# A helical minibinder for the replisome organizer

The target is a replisome organizer protein, or possibly one domain of it.

Target sequence: MARKRMISPNFWTDEKVGECSVQERLLFMGLISNADDEGYGRANPKLLKSLIFPYDDLRASDLEKWLSHLGGLKMLVLYKYEEQTYYYLPNFLKHQTINKPTETDFPRLETERCSITTVVIQ

Starting binder, 64 residues: FSEKEIEEALALAKNLERIKTFNELLYVFQVLRELLRSGDEEAREAYARFLKFAERFFEEFAKQ

Structure prediction before any mutation:
């Protein structure tokens, strides 16, 4: 279930939104909407397509490309854990006003069992 | 989302020029996606209009 998000206006000025296409900006907004209270989420392209662009005629490869670009801009961190890809929004908590955030159910980025996909899902 | 939150977001979706902040934009985006997922037919047209508005909103924000 999506949750109402309250984000500092400075969040958008701290991100490299100007280097993103409209589609990538919409994807990023959807990632914010889909993230848990700690800024974690699943980065499965088919899942994200169904959650963010359910009626758009888009391919999973389009989302992979856009996720890769956002990762290169450091607007998110893509990582793998046990053959699944996840994302983390590094500036999310800095700009959130969540009282008593719910702990993430996703593998945390800091675990040594994760591998960071800095050049993204190639 | 509560029933009140949905009603507030739909009011903004009917009058998109009232959206002034990214939080309002995100709020309407979130509610419309939820309605689309549940099969709400009216949400489809509202979502299409919202996407065109969001494109302009992002462009305007990038200037200042």
């Amino acid at each position: 279930m999506a949750r109402k998000r309250m984000i500092s206006p400075n969040f958008w000025t701290d991100e490299k939104v100007g280097e993103c296409s409209v589609q990538e900006r919409l994807l990023f907004m959807g990632l914010i909407s889909n993230a848990d209270d700690e800024g974690y989420g699943r980065a499965n392209p088919k899942l994200l397509k169904s959650l963010i662009f359910p009626y758009d005629d888009l391919r999973a490869s389009d989302l992979e490309k856009w996720l890769s670009h956002l990762g290169g801009l450091k607007m998110l961190v893509l990582y793998k854990y046990e053959e699944q890809t996840y994302y983390y929004l590094p500036n999310f908590l800095k700009h959130q006003t969540i009282n008593k955030p719910t702990e993430t159910d996703f593998p945390r980025l800091e675990t040594e069992r994760c591998s960071i996909t800095t050049v993204v899902i190639q | 989302f509560s029933e009140k939150e949905i009603e507030e977001a739909l009011a903004l979706a009917k009058n998109l020029e009232r959206i002034k902040t990214f939080n309002e934009l995100l709020y309407v985006f979130q509610v419309l996606r939820e309605l689309l997922r549940s099969g709400d037919e009216e949400a489809r047209e509202a979502y299409a209009r919202f996407l065109k508005f969001a494109e302009r909103f992002f462009e305007e924000f990038a200037k200042q």

The site on the target comprises an N-terminal loop (Met1 to Ile7), a largely hydrophobic helical surface (including Trp12, Val22, Leu26, Met29 and Ile32), and a helix end and loop (Leu51 to Tyr55). The binder meets it mainly with its second and third helices. Every statement about binding rests on prediction, with structures and outcomes alike computed rather than measured. Each variant is made from the working design, the best so far.

## Phe1→Asp + Asn23→Tyr + Gln30→Tyr

The binder's terminal Phe1 rests on target Ala2 and Lys4. In helix 2, Asn23 hydrogen-bonds to the target backbone at Ile7, and Gln30 does so at Arg3 and Arg5. In summary, the prediction is a setback. No reliable bound structure emerges, though tyrosines plausibly cannot reproduce the amides' backbone bonds.

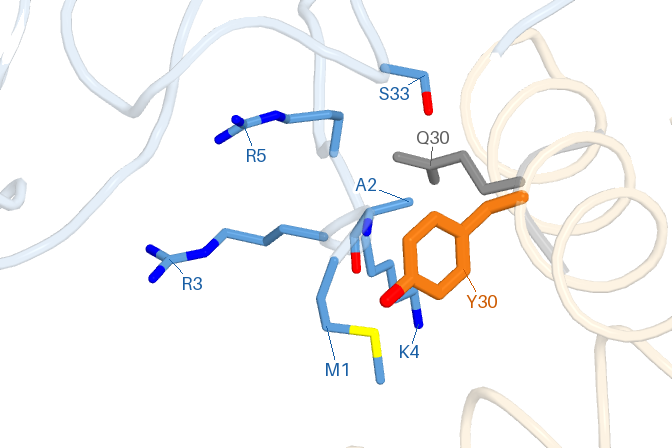
Gln30→Tyr overlaid on the earlier pose, with the old side chain gray, the new orange, and target residues including Arg3, Arg5 and Ser33 blue. Only one of the repeated predictions is pictured each time, with dashes for its possible hydrogen bonds; the description keeps to bonds found in a majority of the models.

## Phe1→Met + Ala9→Gly + Phe61→Gln

Binder Phe1 touches target Ala2 and Lys4, Ala9 in helix 1 has no lasting contact, and Phe61 in helix 3 meets target Trp12 and Thr13. Predicted affinity comes out ahead, and all three edits are kept. Binder Met1 and Gln61 only graze the target, while Phe22 gains target Met29 and Ile32, and binder Leu51 loosens from target Leu26. The binder may settle differently, but no single edit can be credited.

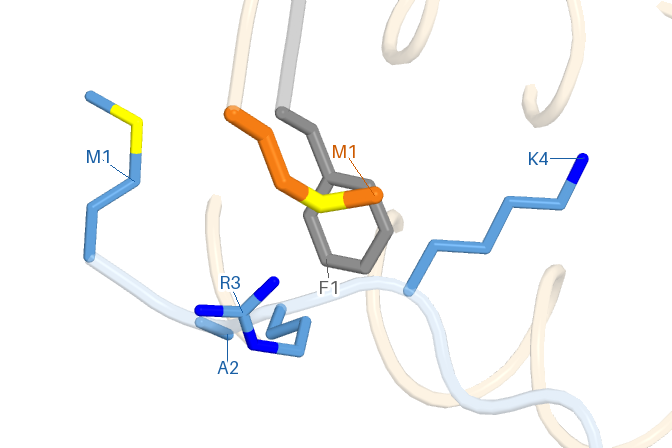
Phe1→Met beside target Met1 to Lys4.

## Glu5→Leu + Gln61→Glu

Glu5 in binder helix 1 brushes target Lys4, and Gln61 brushes target Trp12 and Val17. If these edits are introduced, the computed verdict is impairment. Leu5 remains marginal and Glu61 gains a hydrogen bond to target Trp12, so the contacts do not explain the loss.

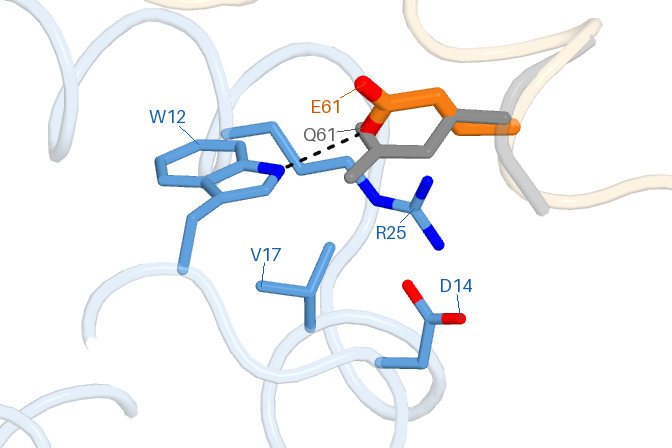
Gln61→Glu near target Trp12, Asp14, Val17 and Arg25.

## Phe29→Tyr + Ala54→Arg + Glu55→Asp

Phe29 in binder helix 2 covers target Met29, Gly30, Ser33 and Ile52. In helix 3, Ala54 skims target Leu26 and Glu55 meets target Val22. Against the working design, modelled binding is far inferior. The binder cannot be placed reliably; a buried hydroxyl or a crowded arginine could be responsible.

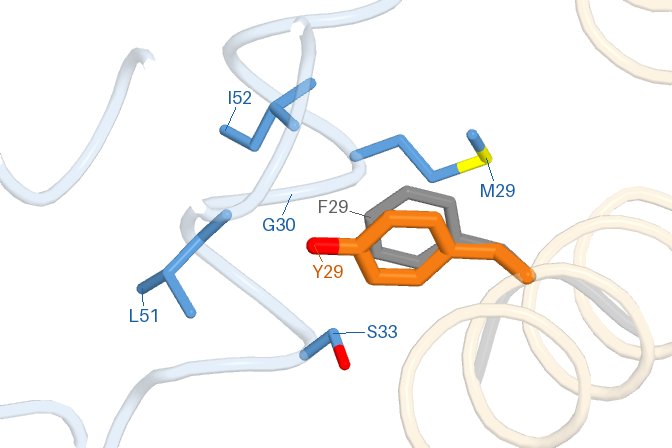
Phe29→Tyr overlaid on the earlier pose, by target Met29, Gly30, Ser33 and Ile52.

## Met1→Phe + Asn23→Trp + Phe58→Trp

Binder Met1 grazes the target's N-terminus, Asn23 bonds to target Ile7, and Phe58 in helix 3 nestles among target Trp12, Arg25 and Leu26. The prediction amounts to a large setback. No dependable complex results, perhaps because the indoles are too bulky for these positions.

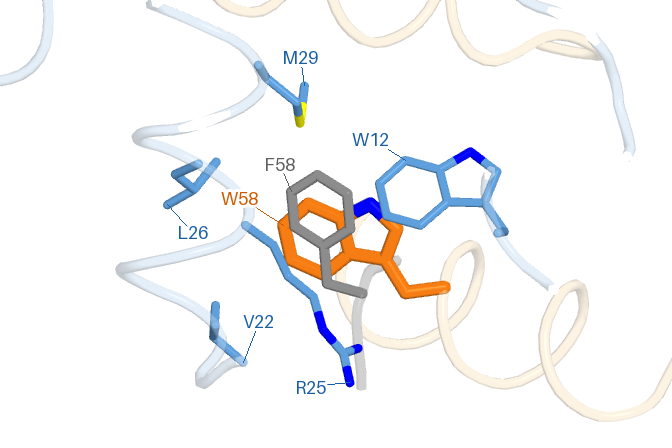
Phe58→Trp among target Trp12, Arg25 and Leu26.

## Leu26→Gln + Leu36→Asp

In binder helix 2, Leu26 contacts target Arg5 and Ile32, and Leu36 contacts target Tyr55. Expected affinity falls far behind that of the working design. The bound arrangement is uncertain, but burying polar groups in place of leucines probably carries a desolvation cost.

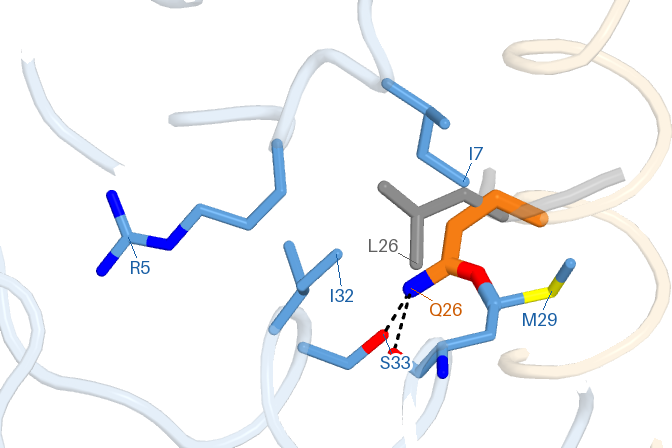
Leu26→Gln near target Arg5, Met29 and Ile32.

## Phe50→Gln

Phe50 in binder helix 3 leans on target Met29. With this edit alone, the predicted verdict is severe impairment, and no trustworthy binding mode remains. The ring may both cover the methionine and brace the binder's helices, tasks for which glutamine is poorly suited.

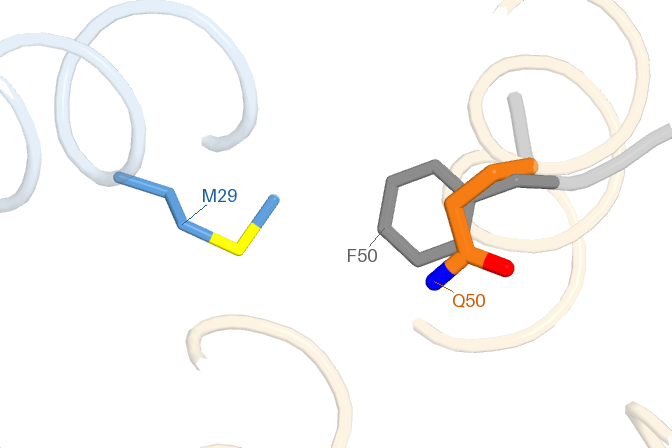
Phe50→Gln beside target Met29.

## Leu51→Met

Leu51 in binder helix 3 only just reaches target Leu26 and Asp56. Set against the working design, the variant is superior in predicted binding, and the edit is kept. Met51 now lies against target Leu26 and Phe53, and binder Phe58 gains target Val22. The longer, unbranched chain probably reaches hydrophobic surface that leucine cannot.

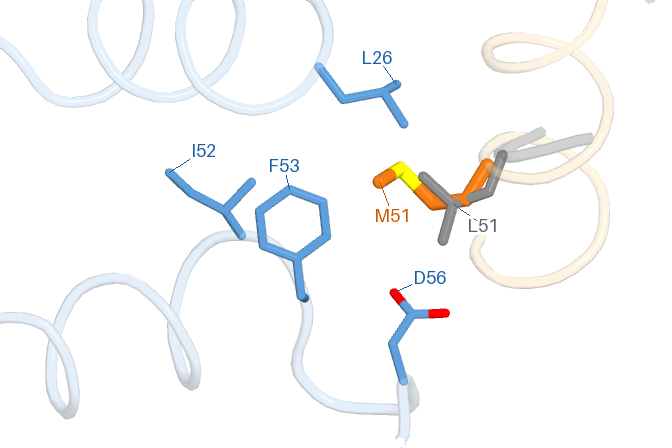
Leu51→Met near target Leu26, Phe53 and Asp56.

## Phe22→Trp

Phe22 in binder helix 2 sits among target Ile7, Trp12, Met29 and Ile32. The computed result, in short, is a setback. Tryptophan retains only target Trp12, and binder Gln30 loses its bond to the target Arg5 backbone. The larger ring may nudge helix 2 out of position.

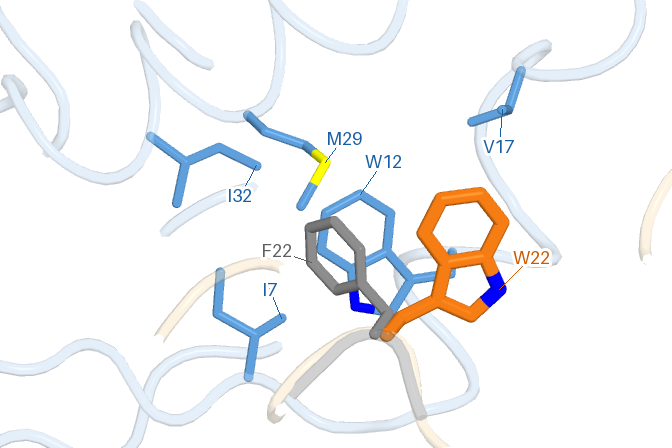
Phe22→Trp among target Ile7, Trp12, Met29 and Ile32.

## Met1→Phe + Asn23→Leu + Glu34→Ile

Binder Met1 rests on target Lys4. In helix 2, Asn23 contacts target Met6 and bonds to Ile7, while Glu34 grazes the target's N-terminus. Modelled affinity comes out far behind. Phe1 meets target Arg3 and Lys4, Ile34 meets target Ala2, and Leu23 touches target Ile7 without a hydrogen bond. That missing bond is a likely contributor, though it is not isolated.

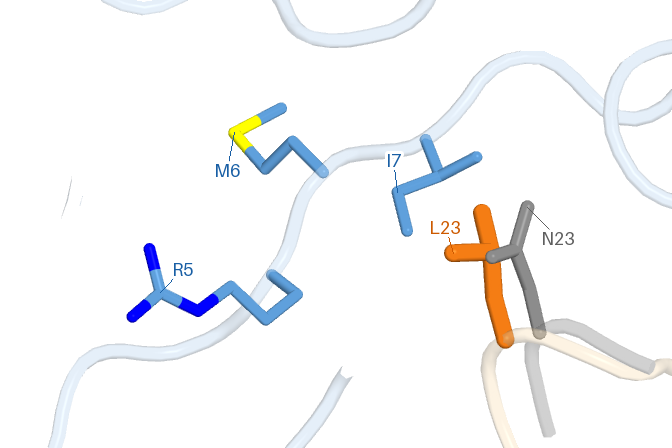
Asn23→Leu beside target Arg5, Met6 and Ile7.

## Asn23→Gln

Binder Asn23 lies along target Met6 and Ile7, bonding to the latter's backbone. If it is lengthened by one methylene, the expected verdict is impairment. Gln23 bonds to the target backbone at both Arg5 and Ile7, so hydrogen bonding alone does not explain this. The longer chain may make those bonds under strain.

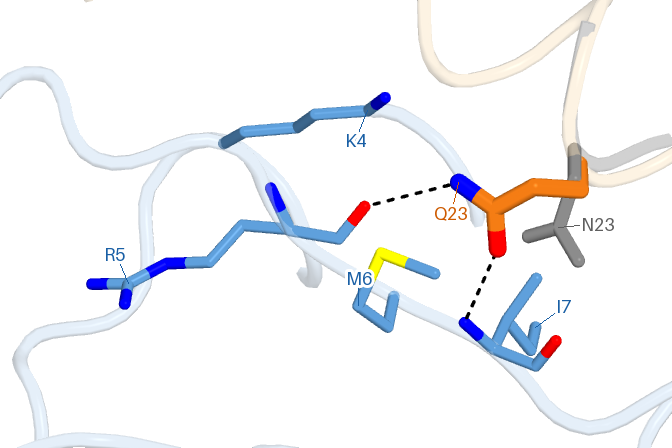
Asn23→Gln along target Lys4 to Ile7.

## Ala48→Lys

Ala48 in binder helix 3 has no persistent target contact. Compared with the working design, the variant proves superior in computed binding and is carried forward. Lys48 reaches target Tyr55, probably laying its methylenes against the ring. The gain comes even though binder Gln30 loses its bond to target Arg3 and binder Glu55 nears the like-charged target Asp56.

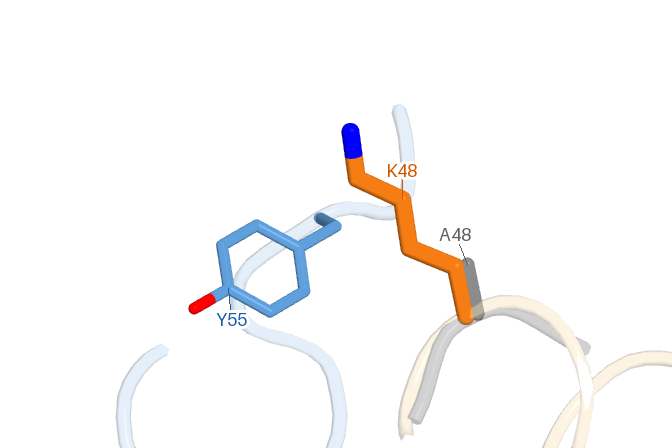
Ala48→Lys beside target Tyr55.

## Asn23→Leu + Gln30→Tyr

Binder Asn23 and Gln30 bond to the target backbone at Ile7 and Arg5, respectively. Overall, the prediction is a large setback. No credible complex is obtained, consistent with these amides anchoring the target's N-terminal loop.

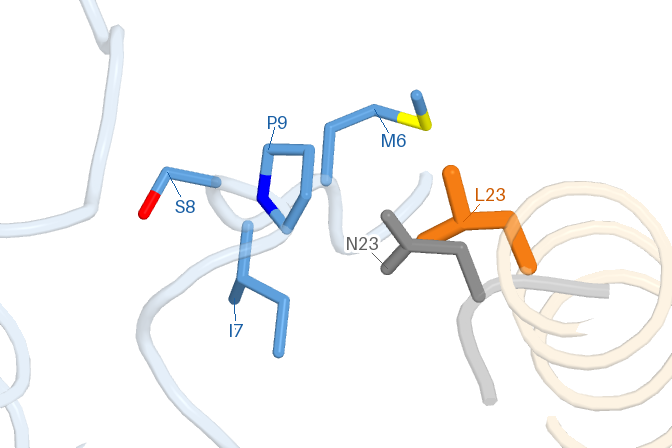
Asn23→Leu overlaid on the earlier pose, along target Met6 to Pro9.

## Glu5→Asp + Leu25→Phe + Glu34→Asp

Binder Glu5 and Glu34 skim target Lys4 and Ala2, respectively, while Leu25 in helix 2 presses on target Met29. Predicted affinity trails the working design by a wide margin. Neither aspartate holds a contact. Phe25 spans target Leu26 and Met29, but binder Phe22 and Leu26 both leave target Ile32, suggesting that the added bulk shifts the helix.

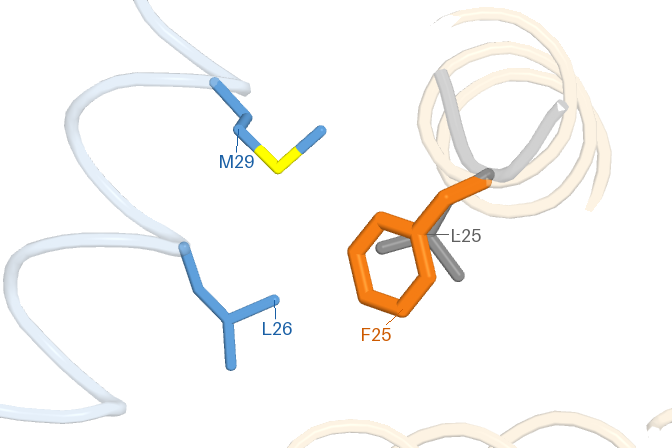
Leu25→Phe beside target Leu26 and Met29.

## Leu26→Arg + Arg44→Gln + Ala62→Leu

Binder Leu26 contacts target Ile32. In helix 3, Arg44 lies on target Tyr55 and Ala62 grazes target Arg25. With these edits, the modelled verdict is severe impairment. The binder's placement is unresolved, but a charge at the hydrophobic position 26 is a plausible cause.

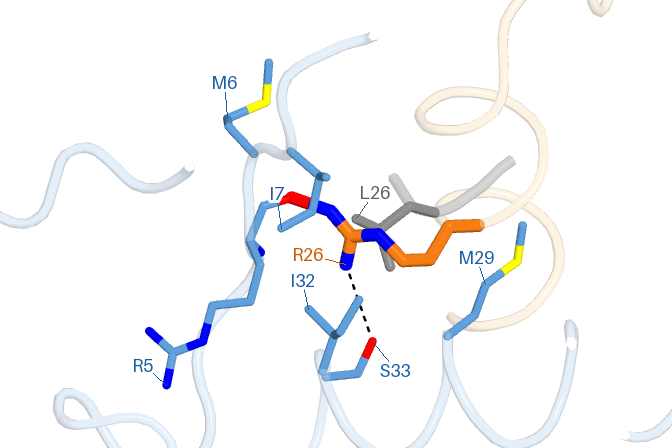
Leu26→Arg near target Arg5, Ile7, Met29 and Ile32.

## Tyr47→Phe + Ala62→Lys

In binder helix 3, Tyr47 bonds to the target Ile52 backbone and covers target Pro54 and Tyr55, while Ala62 grazes target Arg25. Predicted binding is found to be superior, and both edits are kept. Phe47 preserves the ring contacts without the hydrogen bond. Lys62 runs along target Arg25 and bonds to the target Cys20 backbone, and binder helix 2 gains contacts with target Ser33, Leu51 and Ile52. Either edit, or both, may supply the benefit.

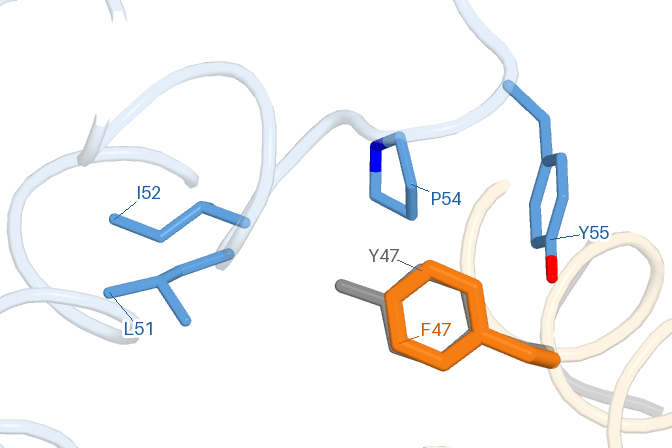
Tyr47→Phe near target Ile52, Pro54 and Tyr55.

## Phe22→Tyr + Leu26→Tyr

Binder Phe22 and Leu26 share target Met29 and Ile32, among other partners. The computed outcome is a large setback. Tyr22 keeps only target Trp12, Tyr26 shifts toward target Ile7 and Trp12, and binder Met1 and Gln30 lose bonds to the target backbone. The phenols are probably too large or too polar to fit here together.

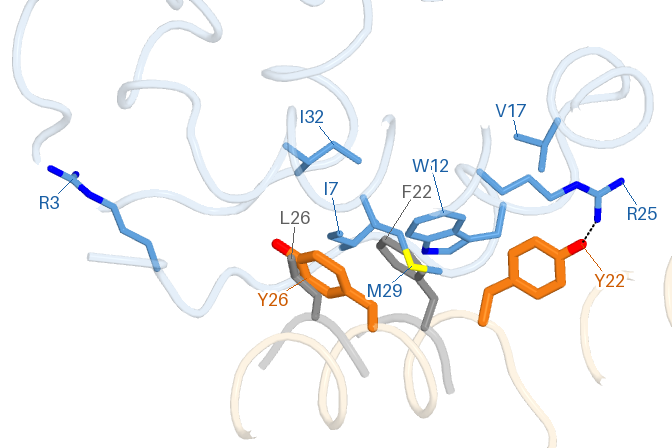
Phe22→Tyr + Leu26→Tyr among target Ile7, Trp12, Met29 and Ile32.

## Phe22→Ile

Binder Phe22 touches target Ile7, Trp12, Met29 and Ile32. Predicted affinity comes out about even, and phenylalanine stays. Ile22 holds only target Trp12, and binder Leu25 leaves target Met29. Since tryptophan loses the same partners at position 22 and fares worse, excess bulk may matter more than the missing contacts.

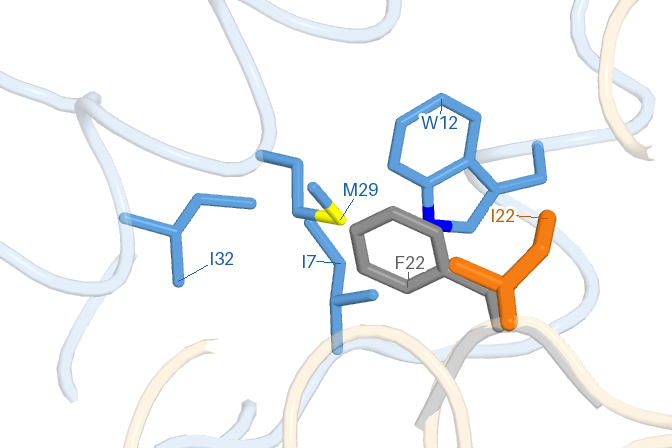
Phe22→Ile among target Ile7, Trp12, Met29 and Ile32.

## Met1→Arg + Ile6→Thr + Phe22→Trp

Binder Met1 pairs backbone to backbone with target Ala2, Ile6 in helix 1 has no lasting contact, and Phe22 occupies its hydrophobic patch. If all three change, the expected verdict is severe impairment. Arg1 and Thr6 hold no contact, Trp22 keeps only target Trp12, and binder Phe58 loses that same residue. Crowding at position 22 probably contributes again.

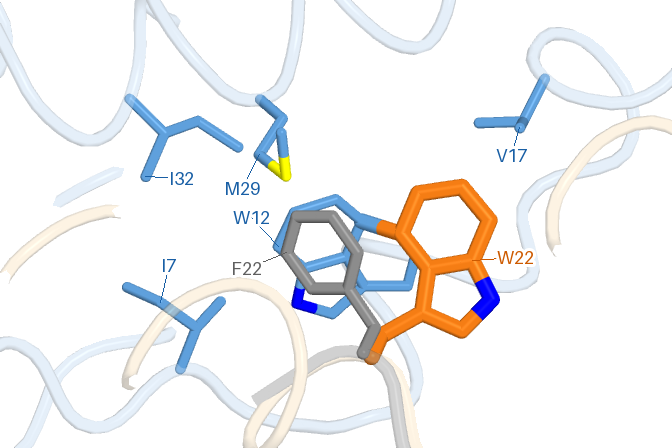
Phe22→Trp near target Ile7, Trp12, Met29 and Ile32.

## The resulting design

The best design carries Phe1→Met + Ala9→Gly + Tyr47→Phe + Ala48→Lys + Leu51→Met + Phe61→Gln + Ala62→Lys. Its predicted binding is far better than that of the starting binder, and its interface is modelled with confidence.

Final sequence: MSEKEIEEGLALAKNLERIKTFNELLYVFQVLRELLRSGDEEAREAFKRFMKFAERFFEEQKKQ

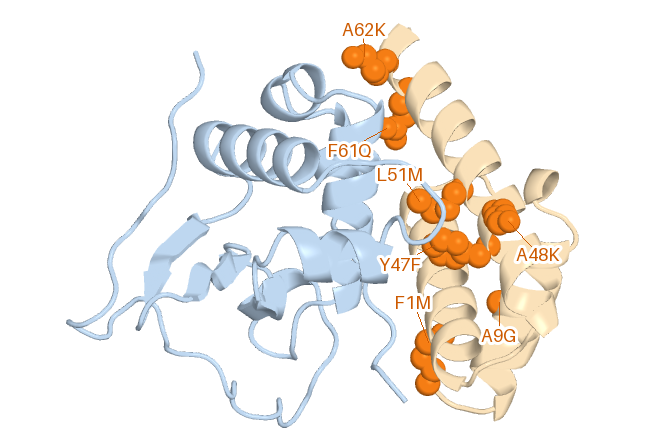
The final complex, with the target pale blue, the binder pale orange and the changed side chains as orange spheres.

## What this target wants

The predictions favor a closely fitted hydrophobic center: binder Phe22, Leu25, Leu26 and Phe29 around target Met29, supported by binder Phe50 and Phe58. Position 22 also tolerates isoleucine. Beside this center, the amides of binder Asn23 and Gln30 hold the backbone of the target's N-terminal loop, with asparagine preferred to glutamine at 23.

Along helix 3, the predictions favor long, flexible side chains: Met51 toward target Phe53, Lys48 on target Tyr55 and, tested only together with Phe47, Lys62 toward target Cys20 and Arg25. They disfavor tryptophan at 22 and glutamine at 50. Combined edits suggest also avoiding polar or charged residues at 26, added bulk at 25, 29 or 58, and removal of either amide.